User: My target is a killer suppression protein from Mycobacterium, possibly just one domain of it, and my binder is a nanobody. Where do they meet?

Target: MVGRDYLRGGSEQRGRFGGILIIVSFATPELRLLCEEPKVAKAKLGDDVARLLRARLADLRSADGLLDLPTGNPRIDGDSYLLDLGSSATMRWEPYGRSAKPAENGLLDWGRVNRVKLVQIDRNTR

Starting nanobody: EVQLVESGGGTVQPGGSLRLSCEVSGTISRYYRYGWDRQAPGKQRELVATIRLNGRTGYADSVKGRFAISRDKDKNTVYLEMNNLKPEDTAVYYCDVRFISSSSGRIERSWGQGTQVTVSS

Backbone model:
């Protein structure tokens, strides 16, 4: 039984189509609370954005890799990965840990990124 | 601009084999995944097989062990070897690529016009 917990940081869980399953983290306790507590998300973000936040988090948990997310208009902006919460808000995720290492050309290899940290939720004005 | 041209489809008896080819041409982009989808009459399009740049492959449960995806980098061609074909494999097969657009950062997808595979019962 030795080594199971010690291998968690290096273990790879793969999706059916060869992607590496995504591991999420949160930059602040406030962001973690928003993502983990539906009542807090509803109070802070409103019903619609809170519902979409939960849906996007579920997508991240089940997707066959970060670049294969089915919804949310996923896109790259510099070293950030953006996901929309409808027209009202956008989540900004950044790689962390080993995923934050750039390739030889100085850019992130997004095909190998599986560890992302939510760093902010930006509210879009109309 | 990316263009994909599928070929190699046809009609075979159950238990038969076919090899599909997909020639990929066009502008250089950061391709991260190649794949084959299929769409049977009256059904939704489904992902069948994938191959990533590092060579890792993946398959739908319905074809695992019977289909094999591969890539020839020199010819920029993706293949799908289909063995032990069954009537439920009858569909139009589409090659696709996924890439990150250099101009928009969006994660985009392109596919060809497809090639028909028919397995007569």
């Amino acid at each position: 039984m030795v080594g199971r917990d010690y291998l968690r940081g290096g273990s790879e869980q793969r999706g059916r189509f060869g992607g590496i399953l995504i591991i999420v983290s949160f930059a602040t306790p406030e962001l973690r609370l928003l993502c983990e507590e539906p009542k807090v998300a509803k109070a802070k973000l409103g019903d619609d954005v809170a519902r979409l936040l939960r849906a996007r988090l579920a997508d991240l948990r089940s997707a066959d890799g970060l670049l294969d997310l089915p919804t949310g208009n996923p896109r790259i902006d510099g070293d950030s990965y953006l996901l929309d919460l409808g027209s009202s808000a956008t989540m900004r995720w950044e790689p962390y840990g080993r995923s934050a290492k750039p390739a030889e050309n100085g850019l992130l290899d997004w095909g190998r990124v599986n560890r992302v940290k939510l760093v902010q939720i930006d509210r879009n004005t109309r | 601009e990316v263009q994909l041209v599928e070929s190699g489809g046809g009609t075979v008896q159950p238990g038969g084999s076919l090899r599909l080819s997909c020639e990929v041409s066009g502008t250089i982009s950061r391709y991260y995944r190649y794949g084959w989808d299929r769409q049977a009459p009256g059904k939704q399009r489904e992902l069948v097989a994938t191959i990533r740049l590092n060579g890792r492959t993946g398959y739908a449960d319905s074809v695992k062990g019977r289909f094999a995806i591969s890539r020839d980098k020199d010819k920029n061609t993706v293949y799908l070897e289909m063995n032990n074909l069954k009537p439920e494999d009858t569909a139009v097969y589409y090659c696709d690529v996924r890439f990150i657009s250099s101009s928009s950062g969006r994660i985009e997808r392109s596919w060809g016009q497809g090639t028909q595979v028919t397995v007569s019962s």

Advisor: The target's site consists mostly of loops, around Phe17, Leu67, Asp68 and Trp110, plus a strand carrying Ile76. Numbering is sequential along each chain, without an antibody scheme. All structures and outcomes here come from computation, and none from experiment. Each variant is compared with the baseline, the best design so far.

User: What does G58R/I100V do?

Advisor: It is predicted to destabilize the complex greatly. The binder's Gly58, in CDR2, grazes target Arg16, Phe17 and Gly18, while its Ile100, in CDR3, rests on target Leu67 and Ile76. The variant has no reliable pose. Arginine may crowd the loop and valine may shorten a hydrophobic contact, but their effects cannot be separated.

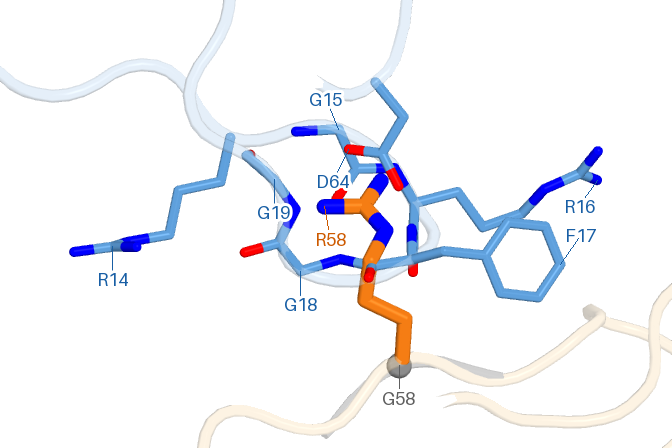
G58R laid onto the baseline pose near target Arg16, Phe17 and Gly18, with the old residue gray, the new one orange and the target blue. Each close-up shows one of several predicted models, with close polar atoms joined by dashes; a bond that most other predictions lack is treated as absent in the text.

User: And Y32L?

Advisor: This edit is predicted to destabilize the complex. Tyr32 in CDR1 lies against target Leu67 and hydrogen-bonds to its backbone. Leucine keeps the packing but has no hydroxyl, so the missing bond probably explains the loss in this setting.

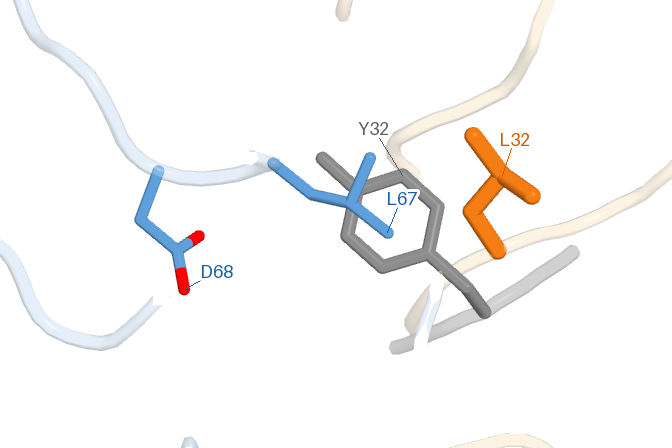
Y32L beside target Leu67 and Asp68.

User: How does R52Y/I107L fare?

Advisor: A less stable complex is predicted. Arg52 in CDR2 forms salt bridges with target Asp64 and Asp68, plus several backbone hydrogen bonds; tyrosine only packs against target Gly18 and Gly19. In CDR3, Leu107 still touches target Leu67 and Pro74, adding a backbone bond to the latter. CDR1 gains contacts with target Leu107 through Asp109, but its Tyr32 leaves target Leu67. Neither edit can be blamed alone.

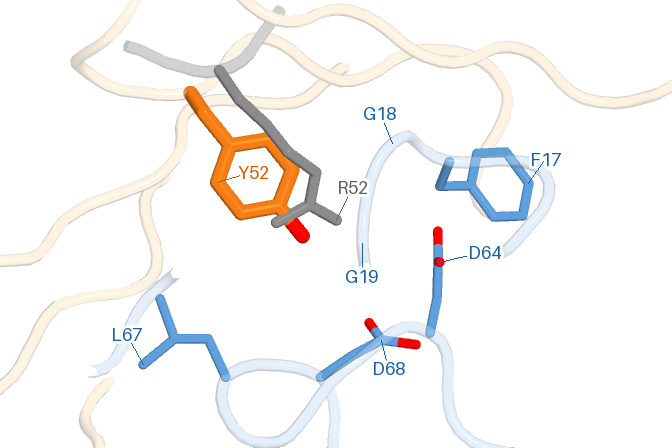
R52Y near target Gly18, Gly19, Asp64 and Asp68.

User: What about Y59G/R106F?

Advisor: The pair is predicted to destabilize the complex severely, leaving its geometry uncertain. In the baseline, Tyr59 of CDR2 only brushes target Arg16 and Phe17, and Arg106 of CDR3 hydrogen-bonds to target Asn73. Phenylalanine's side chain cannot make that bond, and glycine might loosen CDR2.

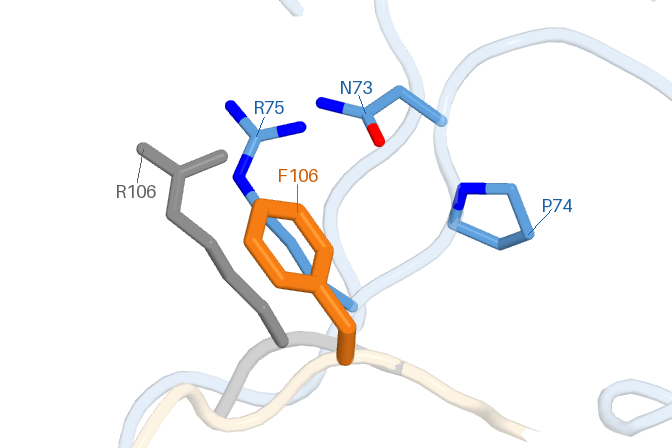
R106F beside target Asn73, Pro74 and Arg75.

User: And R98E/R106M?

Advisor: Strong destabilization is predicted, with no dependable pose. Arg98 in CDR3 pairs with target Asp68, so glutamate would plausibly turn attraction into repulsion. Methionine also removes the group that bonds to target Asn73, which may contribute.

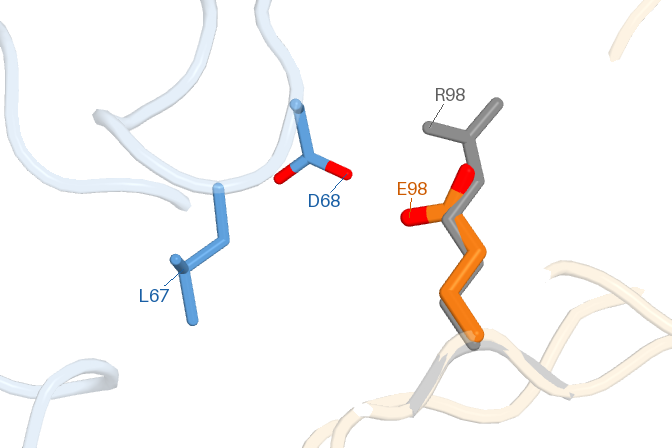
R98E laid onto the baseline pose by target Leu67 and Asp68.

User: What happens with G58K/I100V?

Advisor: The complex is predicted to be far less stable, and the binder cannot be placed confidently. Like arginine, lysine puts a long, positive side chain near target Arg16. However, valine again replaces the binder's Ile100, so the cause remains ambiguous.

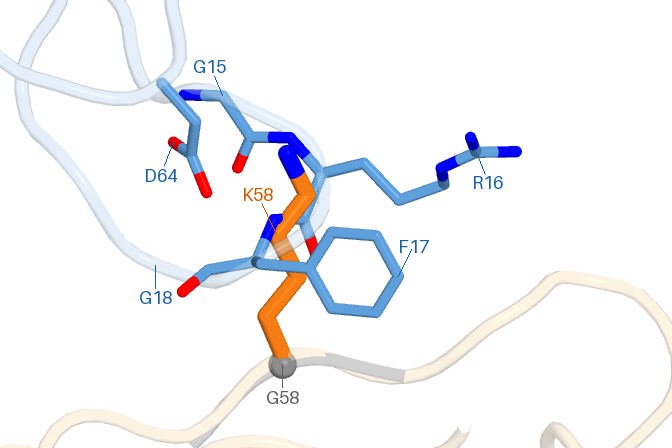
G58K laid onto the baseline pose near target Arg16, Phe17 and Gly18.

User: What does N54D/S102R do?

Advisor: It is predicted to stabilize the complex, and becomes the baseline. Asn54 in CDR2 has no steady partner, whereas aspartate forms a salt bridge with target Arg112. Nearby, binder Arg56 trades packing on target Gly18 for a bond to its backbone and contact with target Ile20. Binder Tyr32 also bonds to target Asp68. Position 102 in CDR3 makes no lasting contact either way, so N54D seems the likelier contributor, though it is not isolated.

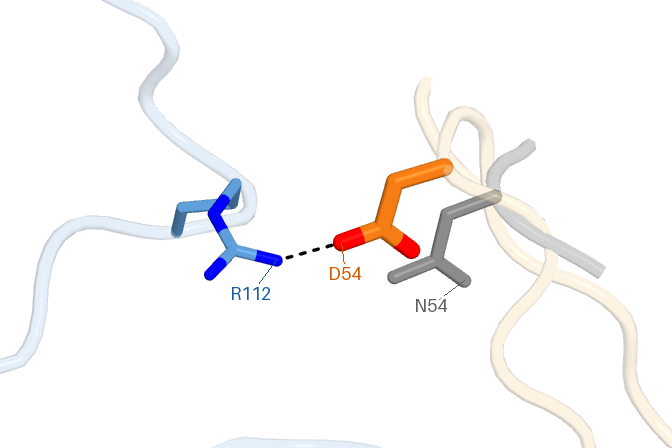
N54D beside target Arg112.

User: And G58L alone?

Advisor: This single edit is predicted to destabilize the complex sharply, and no trustworthy pose emerges. Leucine is uncharged, which suggests that bulk is enough to cause trouble. Glycine, lacking a side chain, probably lets CDR2 lie close to target Arg16 through Gly18.

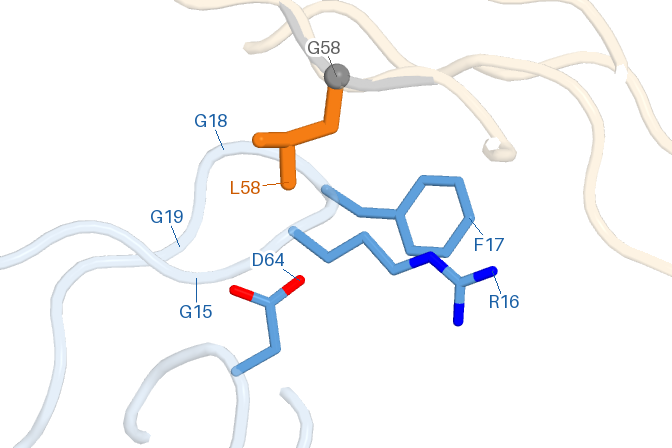
G58L laid onto the baseline pose near target Arg16, Phe17 and Gly18.

User: How about Y59S/I100T?

Advisor: Together they are predicted to destabilize the complex. Binder Ser59 skims the target much as tyrosine does. The binder's Ile100, however, sits against target Leu67, Ile76 and Trp110, and the smaller, more polar threonine holds none of them. Binder Tyr32 also loses both hydrogen bonds. Lost hydrophobic packing is a plausible part of the cost.

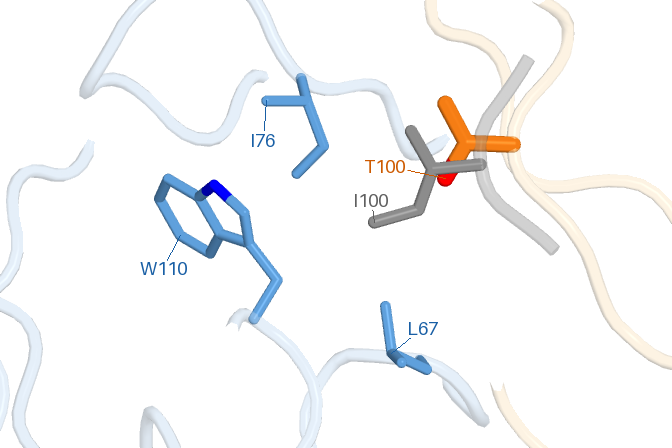
I100T among target Leu67, Ile76 and Trp110.

User: What about R52Y/F99S?

Advisor: This variant is predicted to stabilize the complex, so both edits join the baseline. Binder position 52 gives up its backbone bonds and its salt bridge to target Asp68, and the new ring lies against target Gly18, Gly19 and Gly111. Glycines leave backbone exposed, which can suit a flat ring. In CDR1, Arg30 reaches target Leu107, and Tyr32 exchanges its hydrogen bonds for packing on target Asp109 and Trp110.

Position 99 in CDR3 has no steady contact before or after. Both the background and the partner edit differ from the earlier R52Y variant, so either could explain the reversal.

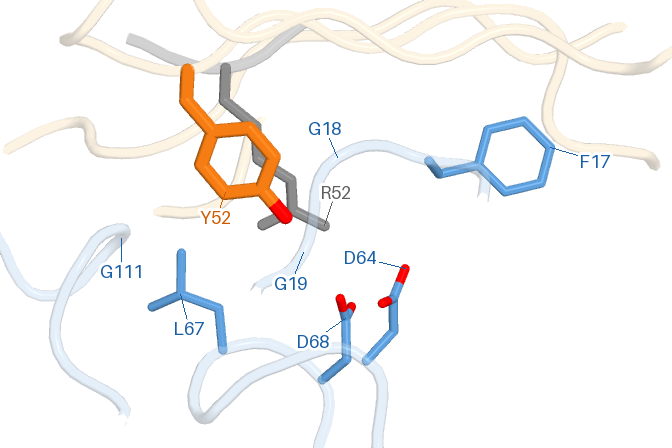
R52Y near target Gly18, Gly19, Asp68 and Gly111.

User: And T50Y?

Advisor: A large loss of stability is predicted, with no reliable pose. Thr50 in CDR2 both touches target Phe17 and hydrogen-bonds to its backbone. Tyrosine also has a hydroxyl, but carries it much farther out, on a ring that probably does not fit.

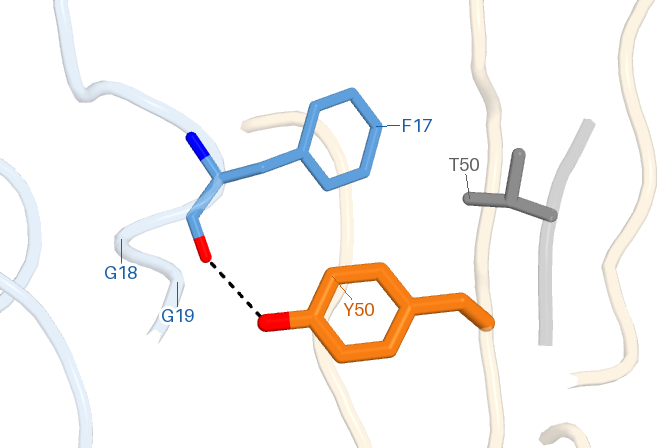
T50Y beside target Phe17, Gly18 and Gly19.

User: What does Y32L do on this baseline?

Advisor: Here it is predicted to stabilize the complex, and it is carried forward. The binder's tyrosine touches target Asp109 and Trp110, while leucine settles against the hydrophobic pair Leu67 and Trp110. Binder Arg30 gains a bond to the backbone of target Leu108, and binder Arg106 packs against target Asn73 and Arg75. The binder's Asp54 loses its salt bridge, and its Ile100 leaves target Trp110.

Unlike in the starting design, the tyrosine has no hydrogen bond to the target to forfeit, which may be why the same edit now helps.

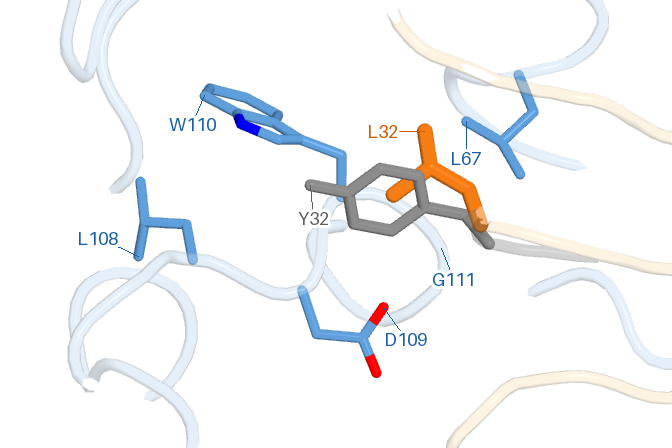
Y32L near target Leu67, Asp109 and Trp110.

User: How does Y52T fare?

Advisor: It is predicted to destabilize the complex greatly. Binder Tyr52 covers target Gly18 and Gly111 and bonds to the backbone of Gly19; threonine keeps no steady contact. Its CDR2 neighbours Leu53 and Arg56 lose packing too, though the Asp54 salt bridge returns. Threonine is probably too short to span these two target loops.

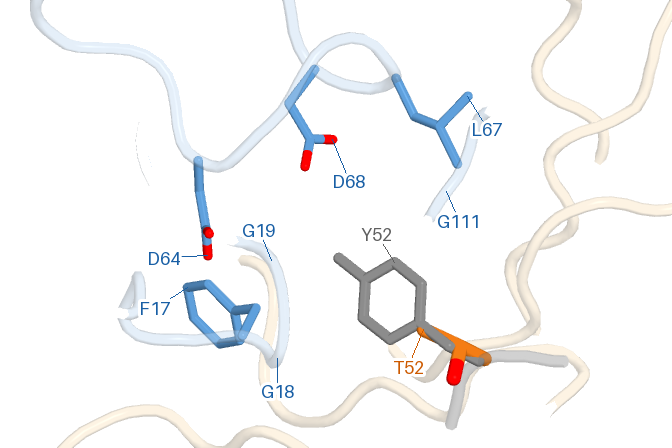
Y52T near target Gly18, Gly19 and Gly111.

User: And R30Q/G105V?

Advisor: The prediction is a less stable complex. In CDR1, Gln30 preserves arginine's contacts with target Leu107 and Leu108, and in CDR3, Val105 keeps the backbone bond to target Ile76. Only the packing of binder Arg106 on target Asn73 disappears, so the contacts explain little.

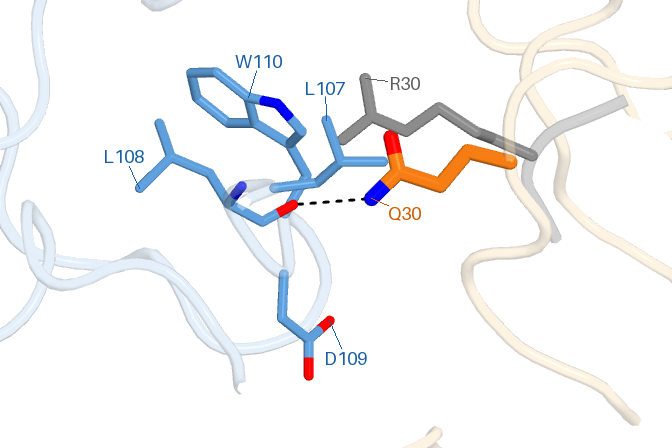
R30Q beside target Leu107 and Leu108.

User: What about R56K/R106W?

Advisor: These edits are predicted to destabilize the complex strongly. Binder Arg56 lies against target Arg14 and Ile20 and bonds to the backbones of Gly18 and Gly111; lysine merely touches target Arg112. Binder Trp106 retains its packing but loses the bond to target Asn73. New contacts from binder Tyr52 and Asp54 to target Arg112 do not compensate. Arginine's branched hydrogen-bonding group may matter at either position.

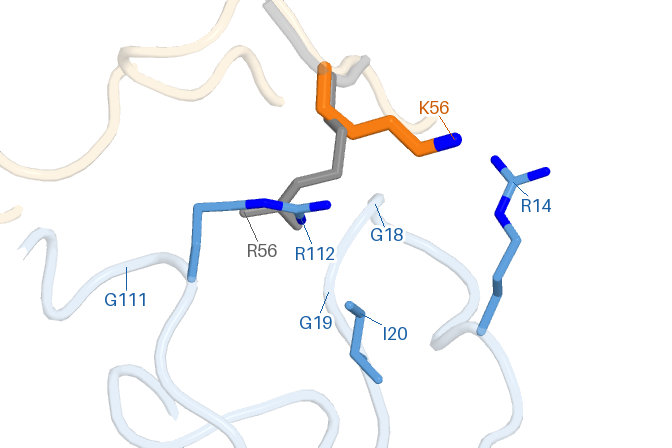
R56K among target Arg14, Gly18, Ile20, Gly111 and Arg112.

User: And R56D/G105D?

Advisor: The complex is predicted to be much less stable. Binder Asp56 gains salt bridges with target Arg14 and Arg112 but gives up arginine's packing and backbone bonds, while binder Asp105 keeps its bond to target Ile76. Complementary charge may be a poor substitute for arginine's fit, although G105D could share the blame.

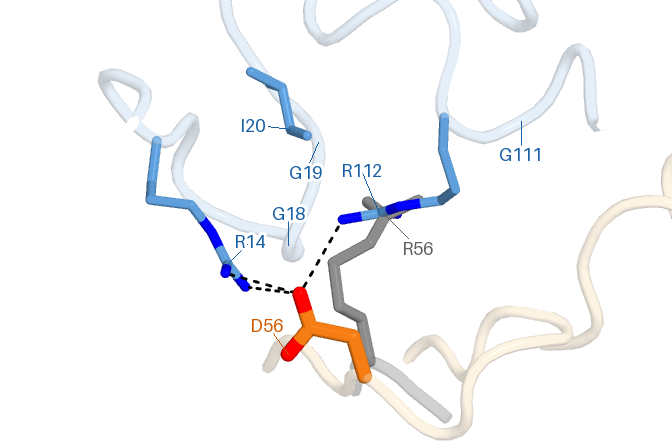
R56D near target Arg14, Ile20 and Arg112.

User: What does G58D/I100Q do?

Advisor: It is predicted to destabilize the complex. Binder Asp58 loses glycine's light touch on the target, while binder Gln100 stays against target Ile76 and adds a bond to its backbone. The pose shifts: the Asp54 salt bridge returns, but the binder's Arg30 and Thr50 lose their hydrogen bonds and its Leu32 leaves target Trp110. This would fit crowding at position 58, without proving it.

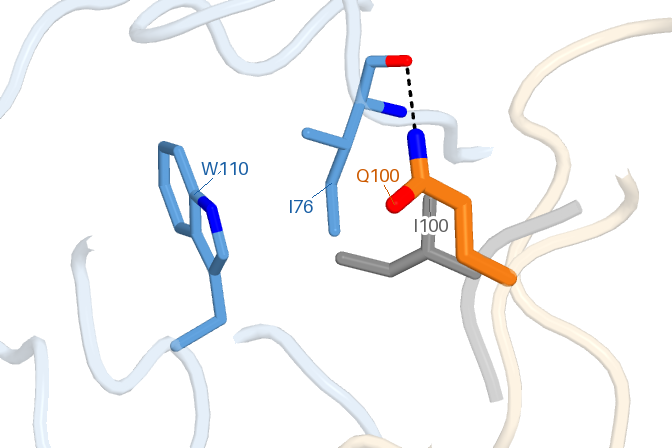
I100Q beside target Ile76 and Trp110.

User: And G105E?

Advisor: Destabilization is predicted. Binder Glu105 keeps the backbone bond to target Ile76 and even adds packing there, so the contacts do not account for it. Glycine may allow a CDR3 backbone shape that other residues adopt less easily.

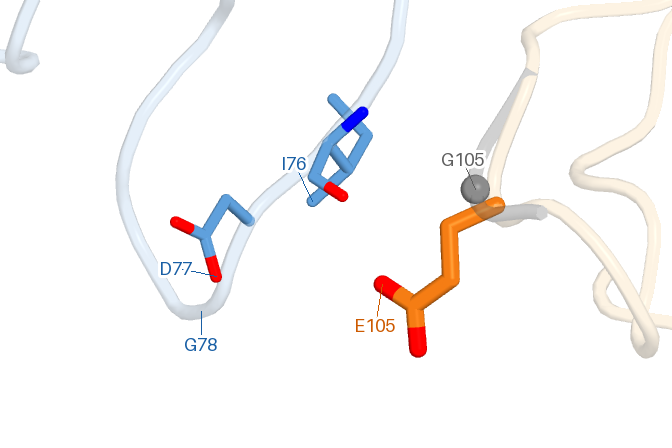
G105E near target Ile76, Asp77 and Gly78.

User: Which design is best overall?

Advisor: The one carrying Y32L/R52Y/N54D/F99S/S102R. It is predicted to form a far more stable complex than the starting nanobody, with a confidently modelled interface.

Its sequence: EVQLVESGGGTVQPGGSLRLSCEVSGTISRYLRYGWDRQAPGKQRELVATIYLDGRTGYADSVKGRFAISRDKDKNTVYLEMNNLKPEDTAVYYCDVRSISRSSGRIERSWGQGTQVTVSS

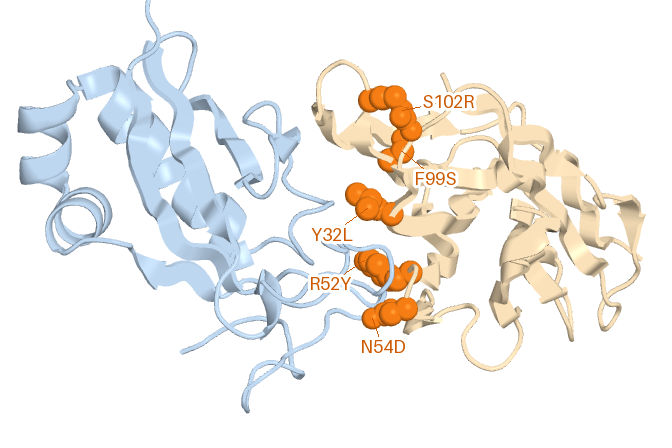
The whole final complex, with the target pale blue, the binder pale orange and the side chains that differ from the start as orange spheres.

User: What does this target want from a binder?

Advisor: The predictions favor a CDR2 fitted closely to the target's Phe17 loop: a small hydrogen-bonding threonine at 50, tyrosine at 52 across the target's glycines, arginine at 56 reaching two backbones, and glycine at 58. Framework Leu47 and Ala60 also pack against target Phe17.

They also favor hydrophobic side chains, the binder's Leu32, Ile100 and Ile107, over the target patch formed by Leu67, Ile76, Tyr81 and Trp110, with positive binder Arg33 and Arg98 meeting target Asp68. In CDR3, Gly105 and Ile107 pair backbone to backbone with the target, and Arg106 bonds to target Asn73.

The predictions argue against bulk at binder positions 50 and 58, a short side chain at 52 and replacing Gly105. Less directly, paired edits caution against polar residues at 100 and removing the arginines at 56, 98 or 106. Leu32 and Tyr52 appear in both improved and weakened variants, so each is favored only in the right surroundings.